Substitutions in a minibinder against a Rothia DUF6318 family protein

The target is a DUF6318 family protein from Rothia.

Target sequence: PEEGYREKSIEGIRKTMDAWVKWTNYGIQVGDFTESRKYISSNFESELKGYKSFEDLYKRGGWIIDGIDNYVADGNPWSEDGETYFWKAYREWNYITLVEPTGEWHRDVNIQKDNDTWKFEFKYSDSSWKIVGCEQVDD

Starting binder sequence: MSYEERFRRAAQRRLDMVEAQFAAKAGEADPERAEEIRELKEIFSREITEIAERFGERLERELA

The predicted pose of the binder on its target:
């Protein structure tokens, strides 16, 4: 991650998000989400389930084609209580193909980009930012 | 080992898996289906290669 990512500041949030995106894209390509887990809260159950699902696919001999995400910020992070921060970003992706060891496959293609806006929730604890959840929102 | 090298090795592993798994399925199929399977193999191989190149360039930019 970029130096300063542990600072309790808006820049720390941005650096943390950038690192999480990079490591998650790496994990999707190799089936190892050890680093991604460092940037998320243990309470972010949907994300952890996703990591396990992908890891399990790779362990049984499957693989993933593309699945690379990019997030483009919609403004700056904000907070109303100084503890929980929110950040809107829209998700840019092309497609994801999941291939089973049998060669059977499934592909999702991003046909419509404008309904893939996400609001991320960040909290600071133990001298670092953690992503604690996200939800799809209207833009 | 750098992230770029780890990523390249993962991509090569997937190319090897595509070749082996699809070759086996093509060998088990009648000629018309075998040709369809080989065409799909070429498509996936090309896509994996393109992603490896694209993602490798992104990592290089971001780590430099």

All structures and binding effects described here are predicted by computation, and none has been measured.

Q: How does the starting binder, the first parent, respond to Leu40Asn and Ile51Trp?

A: The mutant ranks lower and is set aside. In the parent, Leu40 rests against target Trp105, and Ile51 against target Ile65 and Asp66. The mutant cannot be placed reliably, so lost hydrophobic contact at 40 and crowding at 51 are only possible explanations.

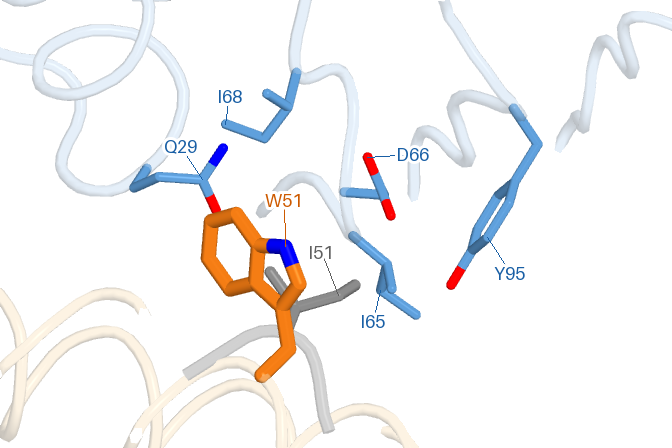
Binder Ile51Trp, with the old side chain gray, the new one orange, and target residues including Ile65, Asp66 and Ile68 blue. Here and below, any dashes link polar atoms that lie close in one sampled model; the discussion ignores those that don't recur across predictions.

Q: What comes of Tyr3Phe, Arg14Tyr and Glu47Asp in the binder?

A: It ranks far lower, with no dependable binding geometry. The parent's Tyr3 meets target Trp23, its Arg14 hydrogen-bonds to target Gln29 and the Ile64 backbone, and its Glu47 forms a salt bridge with target Arg107. A rigid tyrosine may miss arginine's partners, and the shorter aspartate may not reach Arg107.

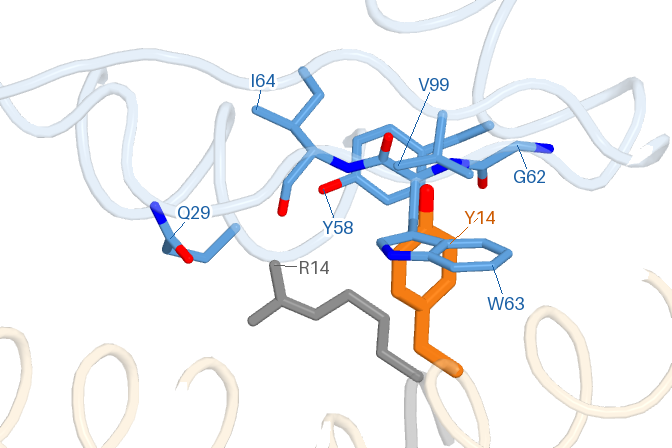
Binder Arg14Tyr, overlaid on the parent's pose, near target Gln29, Tyr58, Trp63 and Ile64.

Q: Suppose the binder takes Tyr3Pro and Arg14Lys?

A: This mutant ranks far higher and becomes the parent. Its Pro3 touches target Tyr26 as well as Trp23. Its Lys14 keeps arginine's partners and adds hydrogen bonds to target Tyr58 and the Gln29 backbone. Binder Arg6 moves from target Tyr26 to a salt bridge with Asp32, while binder Phe22 and Lys25 lose contacts. Lysine's compact ammonium group may fit the clustered oxygen atoms better, and proline often suits a helix's first turn, but their effects cannot be separated.

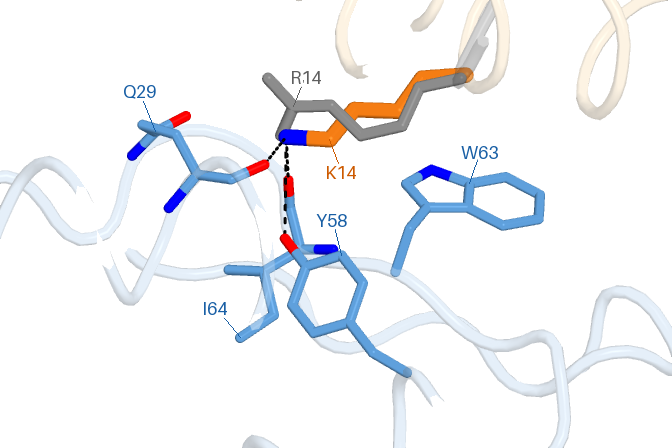
Binder Arg14Lys among target Gln29, Tyr58, Trp63 and Ile64.

Q: How do Ile48Pro, Ile51Val and Glu62Phe affect this parent?

A: The result ranks far lower. Each position loses its steady target partner: Ile65 for Ile48, Asp66 for Ile51, and the salt-bridged Lys22 for Glu62. Proline in the middle of the second helix plausibly distorts it, though the other substitutions may contribute.

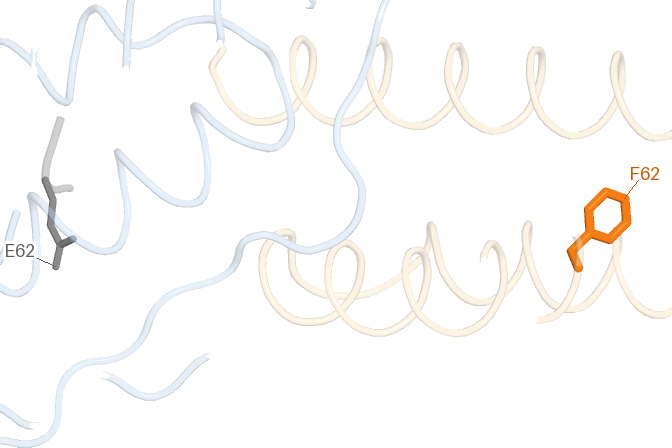
Binder Glu62Phe, with the parent overlaid on the new pose and no target residue near enough to draw.

Q: Where do Pro3Ala and Glu47Arg leave the binder?

A: It ranks far lower than the parent. Ala3 still touches target Trp23 and Tyr26. Arg47 trades the salt bridge with target Arg107 for one with Asp66 and a hydrogen bond to Tyr95, while binder Lys14 loses its bond to target Tyr58. The new pairing may not repay such losses, especially with a positive charge now near Arg107.

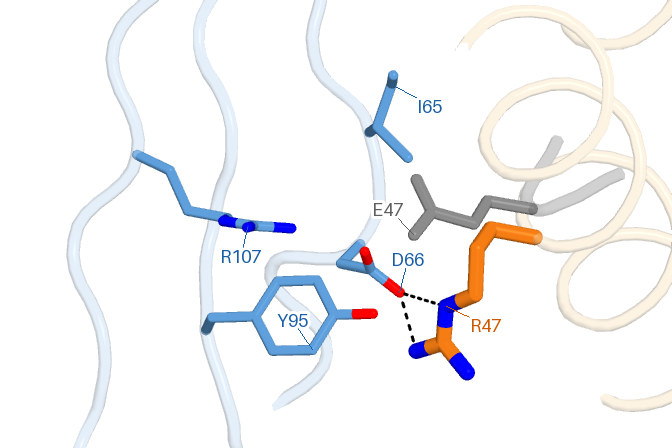
Binder Glu47Arg beside target Ile65, Asp66, Tyr95 and Arg107.

Q: What about a binder with Val18Ile, Leu40Asp and Glu62Gln?

A: It ranks about the same, so the parent stays. Ile18 keeps the contact with target Trp63, Asp40 only grazes target Trp105, and Gln62 lies against target Lys22 without the salt bridge. Binder Phe22 gains contact with target Gly103 and Trp105, perhaps compensating for the missing leucine.

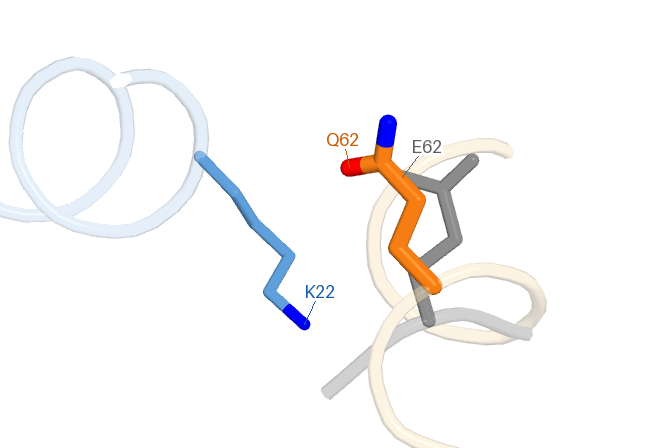
Binder Glu62Gln next to target Lys22.

Q: How does the binder fare with Arg6Ile and Phe55Leu?

A: This pair ranks far lower. Ile6 cannot form the salt bridge with target Asp32. Leu55 retains target Gln29 and Ile68 but loses Asn25 and Tyr26, which the larger ring reaches. Binder Pro3 also parts from target Trp23 and Tyr26, suggesting that this end of the interface loosens.

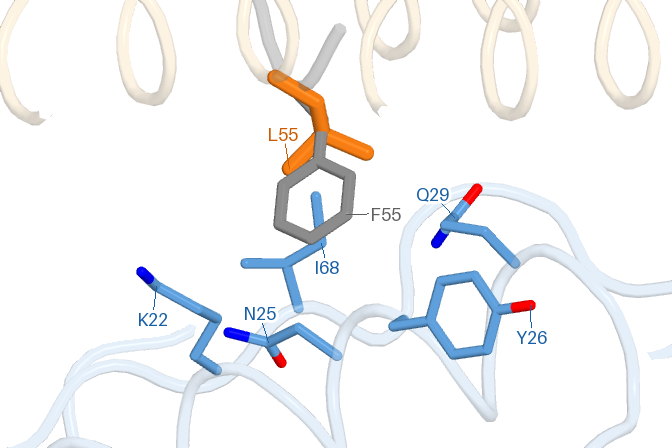
Binder Phe55Leu near target Asn25, Tyr26, Gln29 and Ile68.

Q: What follows from binder substitutions Pro3Tyr and Gln21Tyr?

A: The mutant ranks far lower. Tyr3 keeps proline's partners and adds a hydrogen bond to target Glu35. Tyr21 bonds to the target backbone at Thr102, whereas glutamine bonds at Pro101. These contacts do not explain the drop, a reminder that an added hydrogen bond guarantees little.

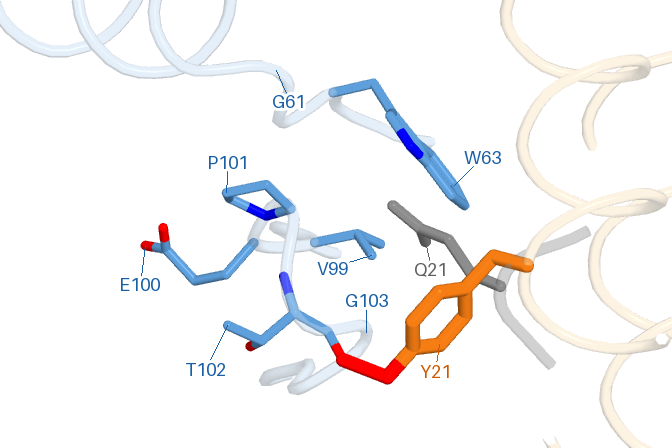
Binder Gln21Tyr beside target Pro101, Thr102 and Gly103.

Q: What happens when the binder carries Gln21Lys and Arg58Leu?

A: Its rank is essentially unchanged, and the parent is kept. Lys21 gives up the hydrogen bond to the target's Pro101 backbone, and Leu58 the one to target Asn70. Binder Phe22 and Phe44 newly reach target Gly103 and Thr97, respectively. Either the lost bonds matter little or the added packing offsets them.

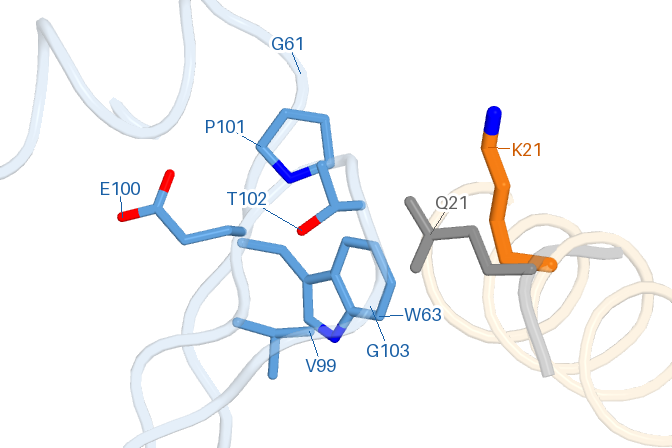
Binder Gln21Lys near target Trp63, Pro101 and Thr102.

Q: How does a mutant with Lys14Glu, Met17Leu and Phe44Leu compare?

A: It ranks far lower, and its position on the target is uncertain. In the parent, Met17 contacts target Trp63, and Phe44 spans target Ile65 and Trp105. Glutamate cannot donate the hydrogen bonds that Lys14 gives to the target's backbone oxygens, a likely cost, although the leucines may also fit less well.

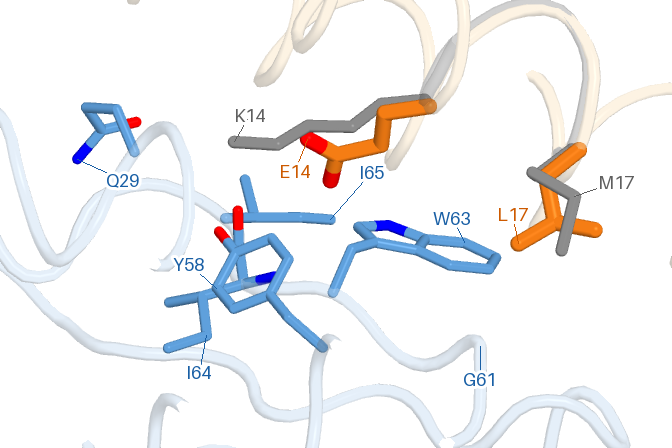
Binder Lys14Glu and Met17Leu, overlaid on the parent's pose, with target Gln29, Tyr58, Trp63 and Ile64.

Q: What do Pro3Leu and Lys25Glu do to the binder?

A: Together they rank far lower. Leu3 keeps target Trp23 and Tyr26, while Glu25 loses lysine's faint contact with the target stretch from Thr102 to Glu104. Binder Arg6 loses its salt bridge to target Asp32, and binder Phe7 leaves target Val30. A shifted first helix or repulsion from Glu104 could be responsible.

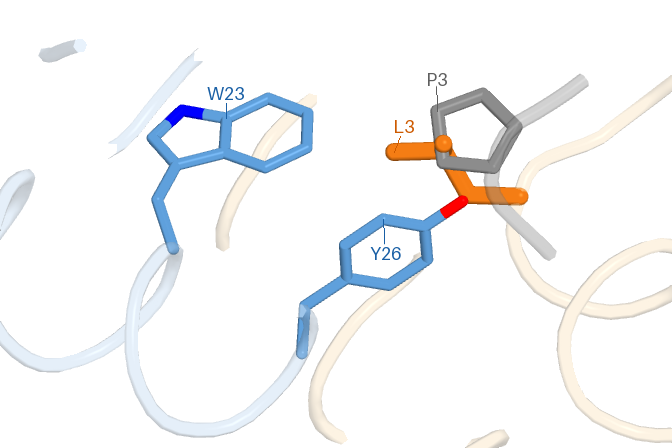
Binder Pro3Leu against target Trp23 and Tyr26.

Q: And if the binder receives Ala10Lys and Lys25Leu?

A: That mutant ranks lower. Lys10 retains alanine's contact with target Val30 and extends to Tyr58, while Leu25, like lysine, only skims target Thr102 and Gly103. The contacts give no clear cause, though a long, positive side chain may be awkward a helical turn from binder Lys14.

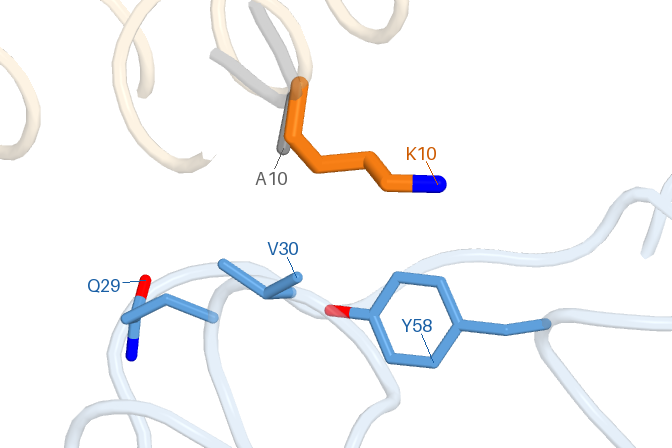
Binder Ala10Lys near target Gln29, Val30 and Tyr58.

Q: How does the binder do with Gln21Thr and Lys25Leu?

A: It ranks higher and becomes the parent. Thr21 drops the hydrogen bond to target Pro101, and both new residues merely brush the target around Thr102 and Gly103. Binder Phe22 gains target Gly103, and binder Phe44 gains target Thr97. The same gains bring no improvement in the Gln21Lys mutant, so contacts alone do not account for the rise.

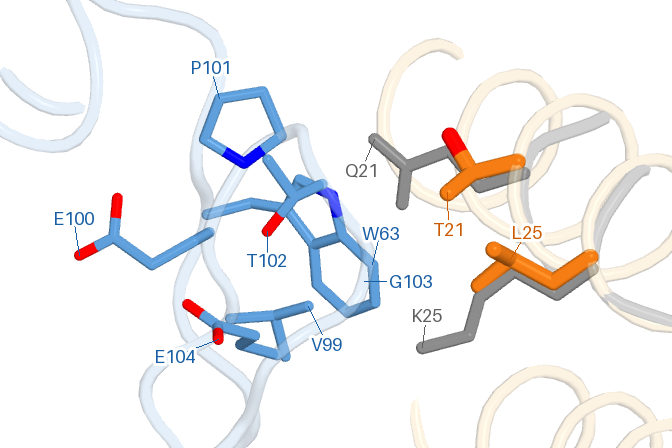
Binder Gln21Thr and Lys25Leu beside target Trp63 and the stretch from Val99 to Glu104.

Q: What is the effect of Leu40Lys, Glu47Trp and Glu62Ile on this parent?

A: The mutant ranks far lower and has no trustworthy pose. The parent's residues meet target Trp105, Arg107 and Lys22, respectively. Tryptophan at 47 adds bulk and cannot form a salt bridge, which may be part of the cost.

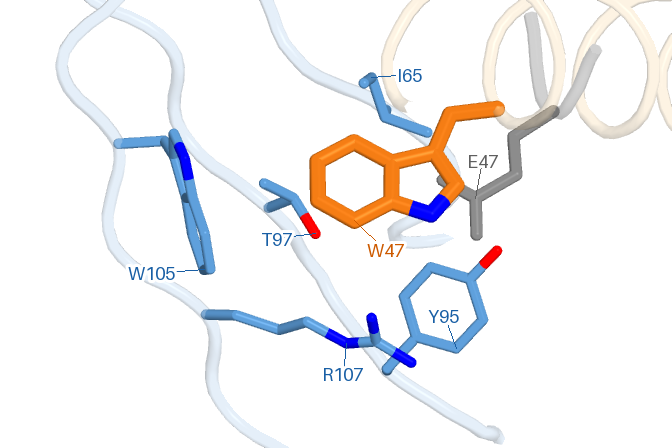
Binder Glu47Trp among target Ile65, Tyr95, Trp105 and Arg107.

Q: Where does a binder with Val18Ile, Leu40Phe and Glu62Lys rank?

A: Far lower than the parent. The substituted positions lose their respective contacts with target Trp63, Trp105 and Lys22. Since Val18Ile is tolerated in an earlier mutant, suspicion falls more on the bulk of Phe40 or on repulsion between binder Lys62 and target Lys22.

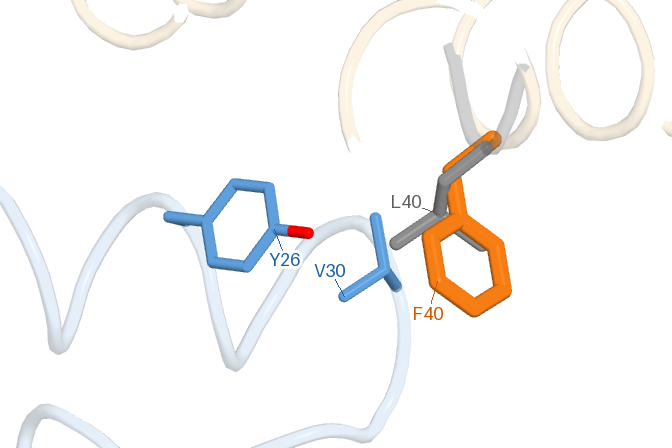
Binder Leu40Phe, with the parent overlaid on the new pose, near target Tyr26 and Val30.

Q: How does the binder respond to Pro3Ile and Glu47Gln?

A: This combination ranks far lower. Ile3 preserves contact with target Trp23 and Tyr26, but Gln47 lies against target Ile65 instead of pairing with Arg107, and binder Leu59 loses target Tyr26. Glutamine is close to glutamate in size, which points to charge, although removing proline may matter too.

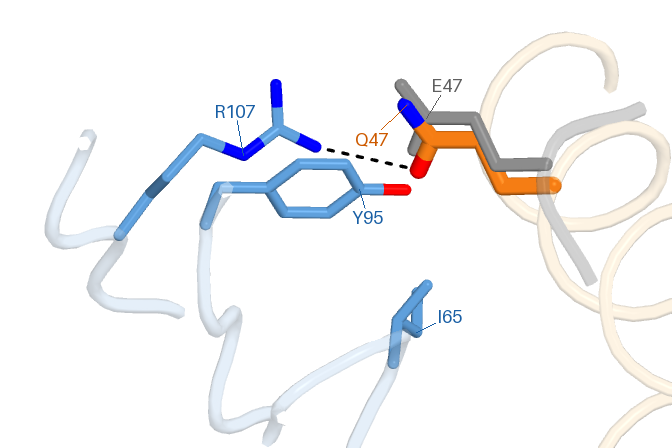
Binder Glu47Gln beside target Ile65, Tyr95 and Arg107.

Q: What results from Phe7His, Met17Arg and Ile43Leu in the binder?

A: The mutant ranks higher and is carried forward. His7 keeps phenylalanine's contacts with target Gln29 and Val30, and position 43 has no steady partner before or after. Arg17 lies against target Gly61 and Trp63 as methionine does, adding a hydrogen bond to the Gly61 backbone. Binder Phe22 gains target Trp63, and binder Ile51 gains target Ile65. Arginine's long stem and polar tip plausibly help, but no mutant isolates its effect.

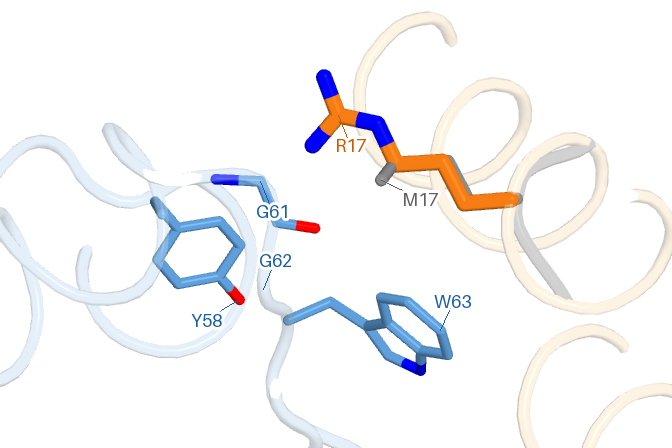
Binder Met17Arg near target Tyr58, Gly61, Gly62 and Trp63.

This last mutant is the best design overall. It ranks far higher than the start, has a confidently predicted interface, and carries Tyr3Pro, Phe7His, Arg14Lys, Met17Arg, Gln21Thr, Lys25Leu and Ile43Leu.

Final binder sequence: MSPEERHRRAAQRKLDRVEATFAALAGEADPERAEEIRELKELFSREITEIAERFGERLERELA

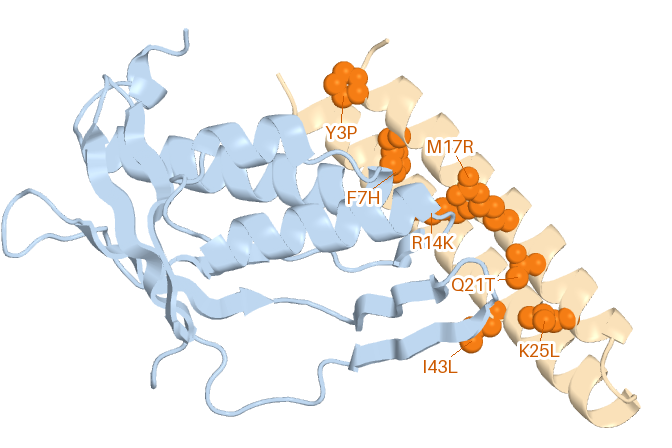
The whole final complex, with the target pale blue, the binder pale orange and side chains that differ from the start as orange spheres.

On the binder's first helix, the predictions favor proline at 3, against target Trp23 and Tyr26, and lysine at 14, donating hydrogen bonds to target Gln29, Tyr58 and the Ile64 backbone. These arrive together in the largest gain. The favored design also has Arg6 paired with target Asp32, a small Ala10 at target Val30, and Arg17, Val18 and Phe22 around target Trp63.

On the second helix, the predictions favor hydrophobic Phe44, Ile48 and Ile51 around target Ile65, a phenylalanine at 55 spanning target Asn25, Tyr26, Gln29 and Ile68, and glutamate at 47 facing target Arg107. The hydrogen bonds from binder positions 21 and 58 appear dispensable.

The predictions argue against replacing binder Pro3 or Glu47, since every mutant that does so ranks far lower. They also discourage an acidic or aromatic residue at binder position 14, proline in mid-helix, and a positive charge facing target Lys22. Every mutant combines substitutions, so each preference for a single position remains an inference.